The starting design is an 83-residue helical minibinder that lies against the β-strands and neighbouring loops of a fungal mitochondrial ATP synthase delta subunit. All structures and binding effects described here are computed, and none has been measured.

Target sequence: MNVLARSARAAVKPIRLTRFYASETPTSNDALRLTFVVPHKSLYKATTVQQVNLAATSGDMGVLANHVPTIEQLNPGIVEIVESAEVTKKFFVSGGFATINPDSSLNINAVEASPLEEFSLEVI

Starting binder sequence: GNFEEFFKKLSPEEQENLNDLIEVNENMLSMMREQIGDKMSEEERKEFERLLRKYYEAMGESPEAVYYAFTELFDFYLKVARQ

Modelled complex:
Amino acid sequence: MNVLARSARAAVKPIRLTRFYASETPTSNDALRLTFVVPHKSLYKATTVQQVNLAATSGDMGVLANHVPTIEQLNPGIVEIVESAEVTKKFFVSGGFATINPDSSLNINAVEASPLEEFSLEVI
Amino acid sequence: GNFEEFFKKLSPEEQENLNDLIEVNENMLSMMREQIGDKMSEEERKEFERLLRKYYEAMGESPEAVYYAFTELFDFYLKVARQ
């Protein structure tokens, strides 16, 4: 507990509060669930999306539901989020990390992220 | 300790954002441990424990400090995973 106990909640309390979930979340043909955070803001919180395109150090990749679990580091580049057939959002990230979990969740932790719409008017 | 005092000074929005960041990082740590937990030498395990303490100490400093301390953990993970 001592090394990990600096958490305000004590490291094991969230696990005990969850009580080994008795009900299963259905693993249907859901879209990918995205959580996308930067140090001061959560941009997406377990949000269902169709696809996320990443510039990973292993190469550019497209992530869909049921992608194999992986851990990736992000190059500076575009994170493209296809929310639906009609809505795509793009963010420039200067670096970060991504994990794809067995339950089709995708977690992205980026050092910073800027919507491209805000950058489209800046010429540099 | 330091984290509890730091956390209480944050606005509710800042508290929620920091909790989200920590939850994401803990998920990533869990996956890292799964990949490299049995691959580390005694010296590498000591270094991992040092970096982990640095990461938890950063939680009482700032969200940026948390991110950069986590970057060191991730760099260590990559080094061990690729050997």

On binder helix 2, Glu16, Asn17 and Asp20 make polar contacts along the target's His40–Lys45 stretch, while Val24, Asn25, Asn27, Met28 and Met31 face the strands. Helix 4 runs from the target's Pro39–His40 loop across its Phe97 to its Ile71. Each step mutates the running best, initially this design.

## Step 1: D20H+Y56W+D75Y

Binder Asp20 hydrogen-bonds to target Ser42 and forms a salt bridge with target Lys45; Tyr56 meets target Leu4, and Asp75 grazes target Gln73. Predicted binding is much weaker. His20 keeps the hydrogen bond but not the salt bridge, and Trp56 has no stable contact. The lost charge pair may contribute, although no mutation is isolated.

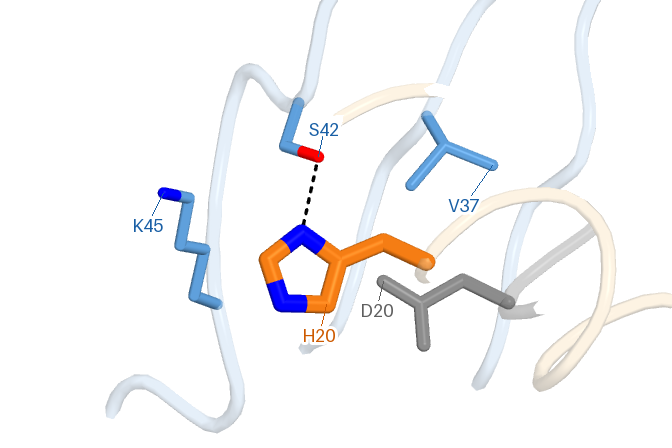
D20H beside target Val37, Ser42 and Lys45, with the old side chain gray, the new one orange and target residues blue. Dashes in these pictures mark polar contacts in a single prediction; the text counts only contacts that most of the models share.

## Step 2: V24Q+M32W+E64H

Binder Val24 rests against target Val37 and Asn107, Met32 brushes target Ile71, and Glu64 hydrogen-bonds to target His40. The variant is predicted to bind far more weakly. It cannot be placed reliably, so contacts offer no explanation; one possibility is that polar glutamine suits the valine's site poorly.

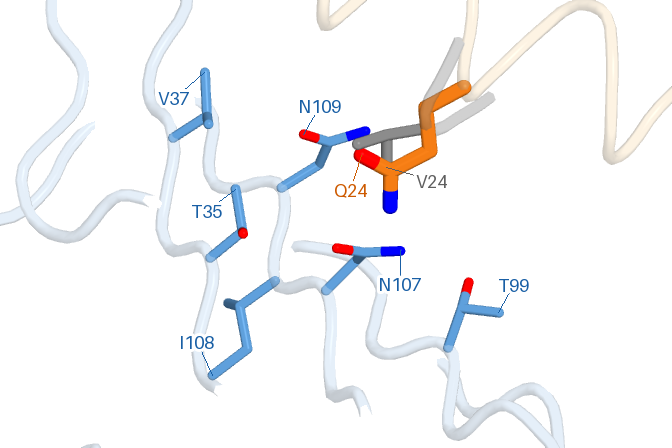
V24Q with target Val37, Asn107 and Asn109.

## Step 3: N19L+V24A+P63L

Binder Asn19 has no lasting target contact, Val24 covers target Val37, and Pro63 lies against target Pro39 and His40. Predicted binding weakens sharply, and the docking is uncertain. Alanine may cover too little surface, or replacing proline may disturb helix 4.

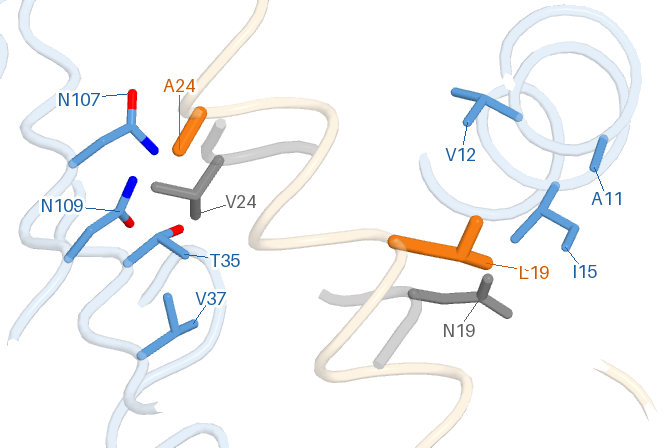
V24A and N19L with target residues including Val37, Asn107 and Asn109.

## Step 4: E64K+Y67S+T71I

Binder Glu64 bonds to target His40, Tyr67 spans the target's Pro39, Phe97, Asn109, Ala110 and Val111, and Thr71 meets target Phe97. Together the mutations weaken predicted binding. Lys64 and Ser67 only skim the surface, while binder Ile71 contacts target Phe97 and Val111. Losing the aromatic ring and the histidine bond plausibly outweighs that added packing.

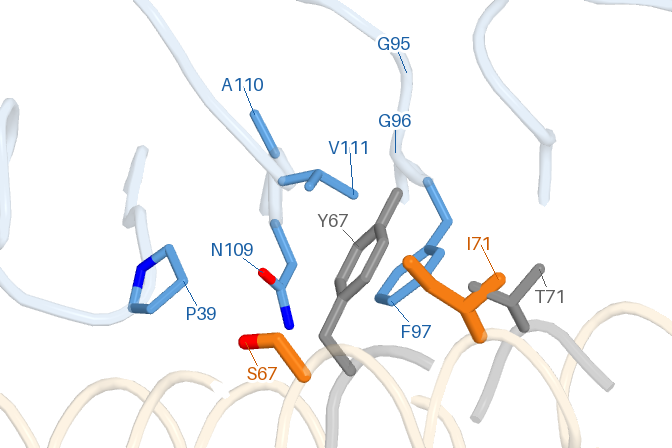
Y67S and T71I near target Pro39, Phe97 and Val111.

## Step 5: N27E+M31S+Y67R

Binder Asn27 hydrogen-bonds to the target's Thr99, Asn101 and Asn107, Met31 covers its Ile71 and Thr99, and Tyr67 lies between its Pro39 and Phe97. The result is much weaker predicted binding, with no dependable arrangement of the complex. Adding charges to this uncharged surface while removing methionine's bulk is a likely cause.

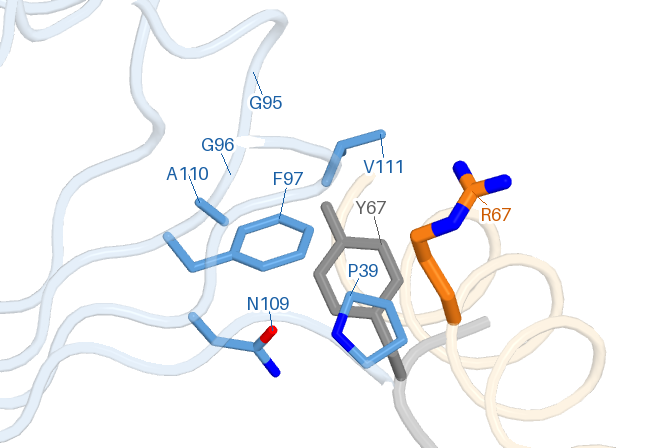
Y67R with target Pro39, Phe97, Asn109 and Val111.

## Step 6: D75R

Binder Asp75 only just reaches target Gln73. Predicted binding is essentially unchanged, and the mutation is not retained. Arg75 finds no steady partner, though binder Met31 gains contact with target Ile100. Charge at this peripheral position appears to matter little.

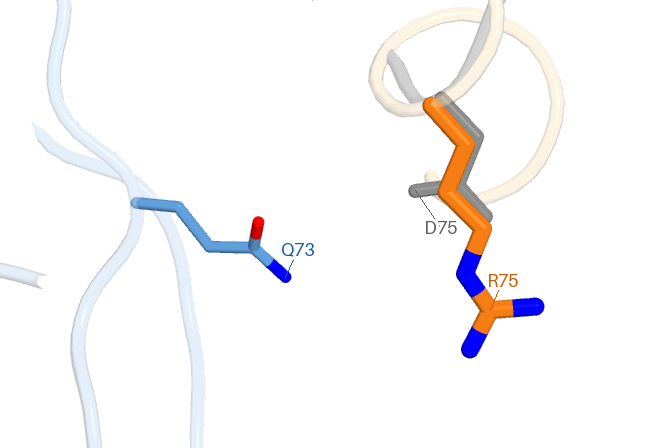
D75R beside target Gln73.

## Step 7: V24Y+M31W+F74L

Binder Val24 sits against target Val37 and Asn107, Met31 against target Ile71 and Thr99, and Phe74 against target Ile71 and Phe97. Binding is predicted to be far weaker. No trustworthy placement emerges, so crowding by the new rings on helix 2 and reduced coverage by Leu74 remain conjectures.

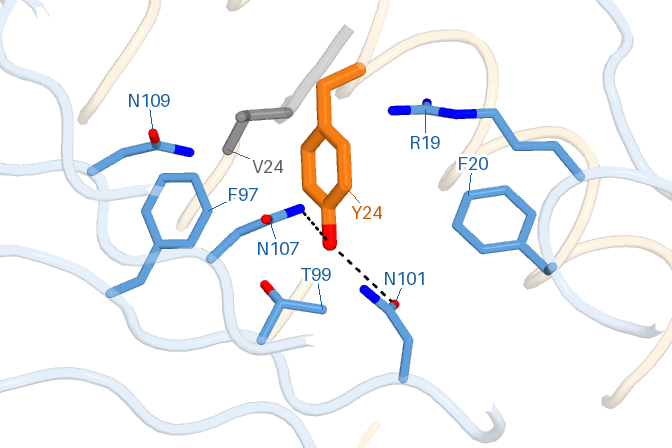
V24Y with target Phe97, Thr99, Asn107 and Asn109.

## Step 8: E4L+E57Q+Y67W

Binder Glu4 and Glu57 make no stable target contacts, whereas Tyr67 reaches from target Pro39 to target Val111. Predicted binding is weaker. Trp67 touches the target's Gly96, Phe97, Ala110 and Val111 but leaves its Pro39 and Asn109. The larger ring may fit less well, though indirect effects of the other mutations cannot be excluded.

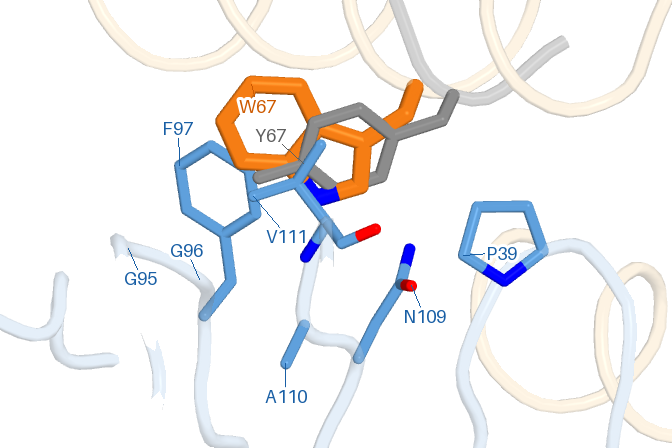
Y67W among target Pro39, Gly96, Phe97 and Val111.

## Step 9: T71I

Binder Thr71 lies against target Phe97. With isoleucine here, predicted binding is much stronger, and this variant becomes the running best. The binder shifts: its Met28 and Met32 now press against target Ile71, while Met28 leaves target Ala98 and Thr99, and Asn27 loses its bond to target Thr99.

Replacing a hydroxyl with hydrocarbon plausibly suits the neighbourhood of an aromatic ring. However, binder Ile71 only grazes target Gln73 and Phe97, so its own contacts do not explain the size of the gain.

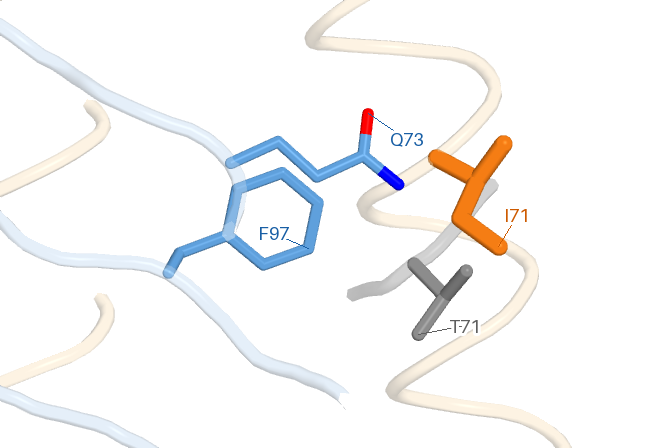
T71I beside target Gln73 and Phe97.

## Step 10: N27L

In the running best, binder Asn27 hydrogen-bonds to target Asn101 and Asn107. Leucine makes predicted binding much weaker. It scarcely reaches either residue, and the binder moves, separating its Met32 from target Ile71. The target's asparagines probably need a hydrogen-bonding partner, which leucine cannot be despite its similar size.

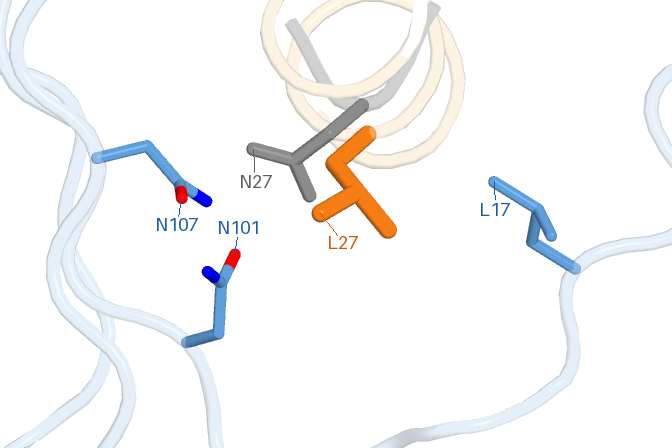
N27L near target Asn101 and Asn107, with the old binder overlaid on the new pose.

## Step 11: Y67Q

Binder Tyr67 now contacts target Gly95, Phe97 and Val111. Predicted binding becomes far weaker. In a shifted pose, Gln67 hydrogen-bonds to target Asn109 and the backbone of target Ala110, while binder Met32 leaves target Ile71. In this sequence, the new bonds apparently fail to repay the lost packing.

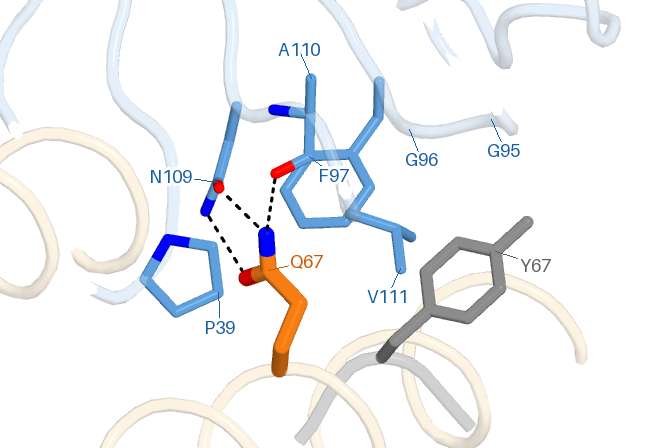
Y67Q with target Phe97, Asn109, Ala110 and Val111.

## Step 12: L18H+Y56R+Y67Q

Binder Leu18 and Tyr56 lack steady target contacts in the running best, while Tyr67 covers target Gly95, Phe97 and Val111. The combination gives weaker predicted binding. The pose changes, with Gln67 bonding to target Asn109 and touching target Val111; His18 and Arg56 stay unengaged. Loss of the ring may again go uncompensated.

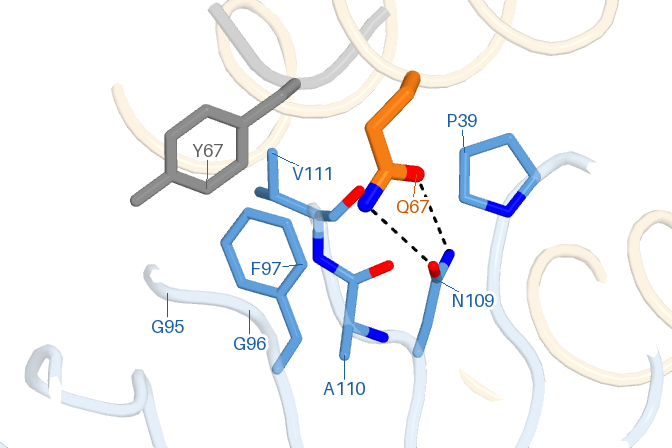
Y67Q near target Phe97, Asn109 and Val111.

## Step 13: D20E+N27F+Y67Q

Binder Asp20 engages target Ser42 and Lys45, Asn27 bonds to target Asn101 and Asn107, and Tyr67 leans on target Phe97. Predicted binding is greatly weakened, and the binder's position is unresolved. Phenylalanine cannot supply Asn27's hydrogen bonds, which echoes step 10, but the other mutations may share responsibility.

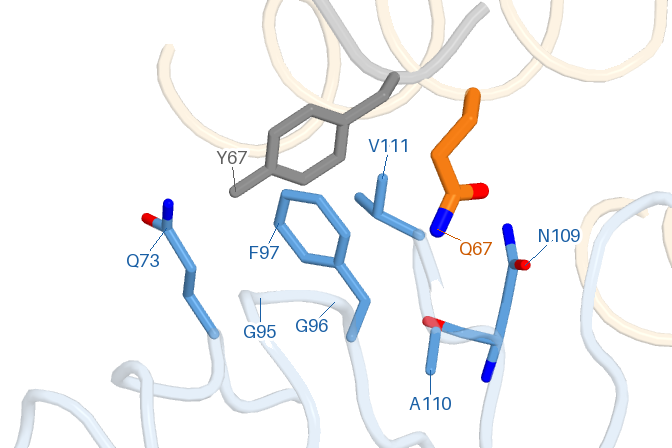
Y67Q near target Phe97, Asn109 and Val111, with the variant overlaid on the earlier pose.

## Step 14: N25Q+Y56R+Y67Q

Binder Asn25 hydrogen-bonds to target Asn109, Tyr56 has no steady partner, and Tyr67 contacts target Gly95, Phe97 and Val111. Predicted binding is stronger, and all three mutations join T71I in the running best.

Gln25 and Gln67 both hydrogen-bond to target Asn109, Gln67 also meets target Pro39, and Arg56 remains unengaged. As the binder shifts, its Met28 regains target Ala98, Thr99 and Asn107, and its Met28 and Met32 leave target Ile71. The longer amide at binder position 25 may permit a pose that suits Gln67. This is only an inference, since N25Q is not tested alone and step 12 also carries L18H.

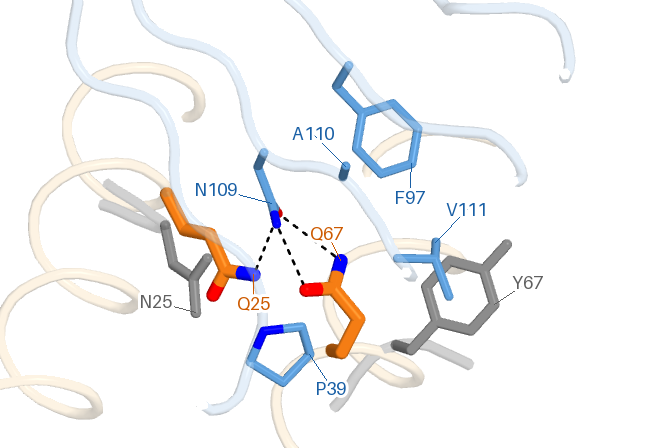
Y67Q and N25Q around target Pro39, Phe97 and Asn109, with the old binder overlaid on the new pose.

## Step 15: Q35E+E44D+E64D

Binder Gln35 touches target Ile71, Glu44 has no stable contact, and Glu64 bonds to target His40. Predicted binding stays about level, so the running best stands. Asp64 preserves the hydrogen bond, Glu35 loosens its contact, and Asp44 remains uninvolved. Either acidic side chain seems able to serve the histidine.

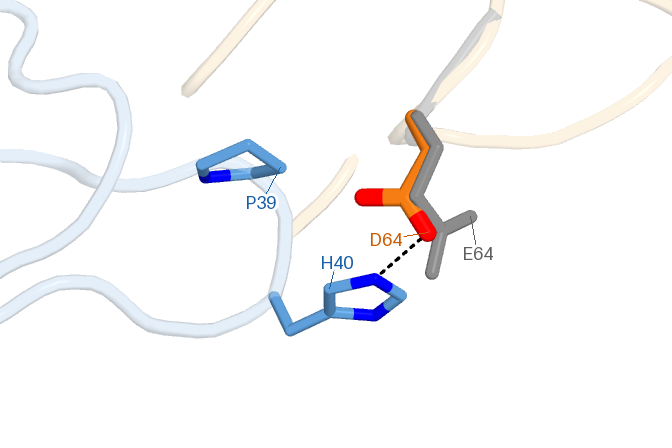
E64D beside target Pro39 and His40.

## Step 16: F74V

Binder Phe74 bridges target Ile71 and Phe97. Valine weakens predicted binding. It keeps contact only with target Phe97, probably because it is too short to span this hydrophobic patch.

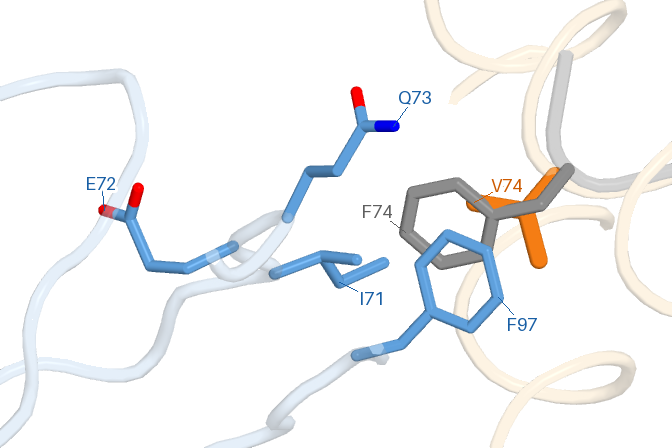
F74V with target Ile71, Gln73 and Phe97.

## Step 17: M28D+E64K+Q67M

Binder Met28 lies across the target's Phe97–Thr99 and Asn107–Asn109 strands, Glu64 bonds to its His40, and Gln67 to its Asn109. Far weaker binding is predicted. Asp28 trades broad packing for hydrogen bonds to target Thr99 and Asn109, Lys64 loses the histidine, and Met67 contacts target Pro39, Asn109 and Val111 without a hydrogen bond. Burying a carboxylate is probably costly, although its effect cannot be separated from the other losses.

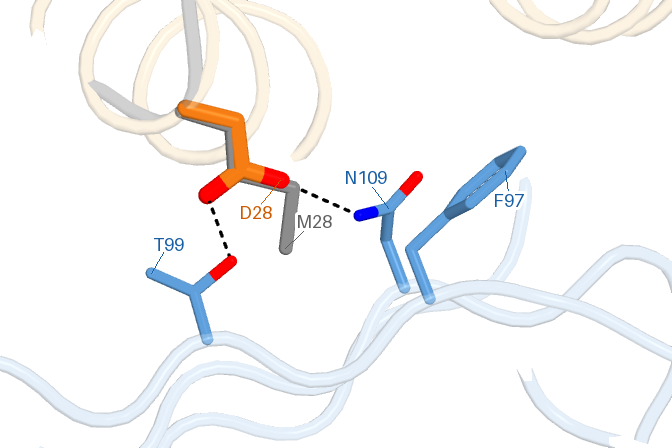
M28D against target Phe97, Thr99 and Asn109, with the old binder overlaid on the new pose.

## Step 18: Q25E

Binder Gln25 hydrogen-bonds to target Asn109. With glutamate, predicted binding is much weaker. The bond disappears, and a shift draws binder Met28 away from target Ala98, Thr99 and Asn107. Because glutamate is nearly the same shape, its charge or its inability to donate a hydrogen bond is the likely cause.

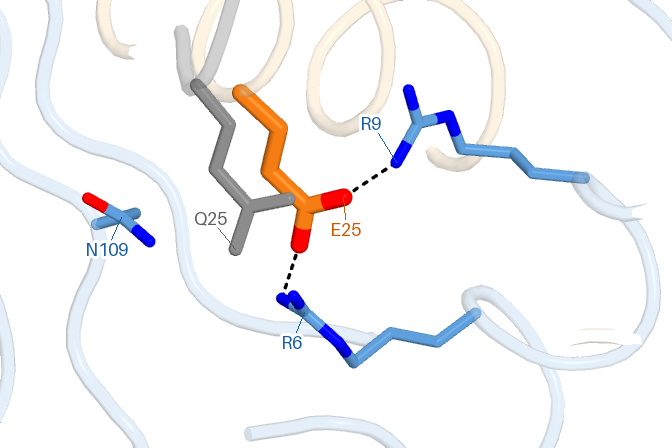
Q25E with target Arg6, Arg9 and Asn109, with the old binder overlaid on the new pose.

## The best design and what the target favors

The best design comes from step 14 and carries N25Q+Y56R+Y67Q+T71I. Its predicted binding is much stronger than the starting design's, and its interface is modelled with confidence.

Final binder sequence: GNFEEFFKKLSPEEQENLNDLIEVQENMLSMMREQIGDKMSEEERKEFERLLRKYREAMGESPEAVQYAFIELFDFYLKVARQ

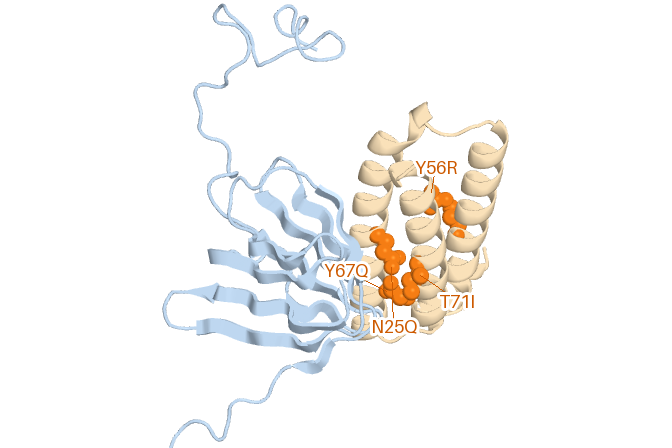
The final complex, with the target pale blue, the binder pale orange and side chains that differ from the start as orange spheres.

The predictions favor a hydrophobic centre: binder Met28 across the strands, Met31 against target Ile71, isoleucine at binder position 71 beside target Phe97, and the large ring of Phe74 spanning both those target residues. Around this centre they favor neutral amides, with binder Asn27 facing target Asn101 and Asn107, and Gln25 and Gln67 sharing target Asn109. Gln67 is favored only alongside Gln25 and Arg56; in the other combinations tried, designs with tyrosine fare better.

At the edge, the favored designs keep acids at binder positions 20 and 64, facing target Lys45 and His40, and compact Val24 against target Val37, although this evidence comes from combined mutations. The predictions argue against a hydrophobic replacement for binder Asn27, a small side chain at 74, and negative charge at 25 or, less certainly, 28.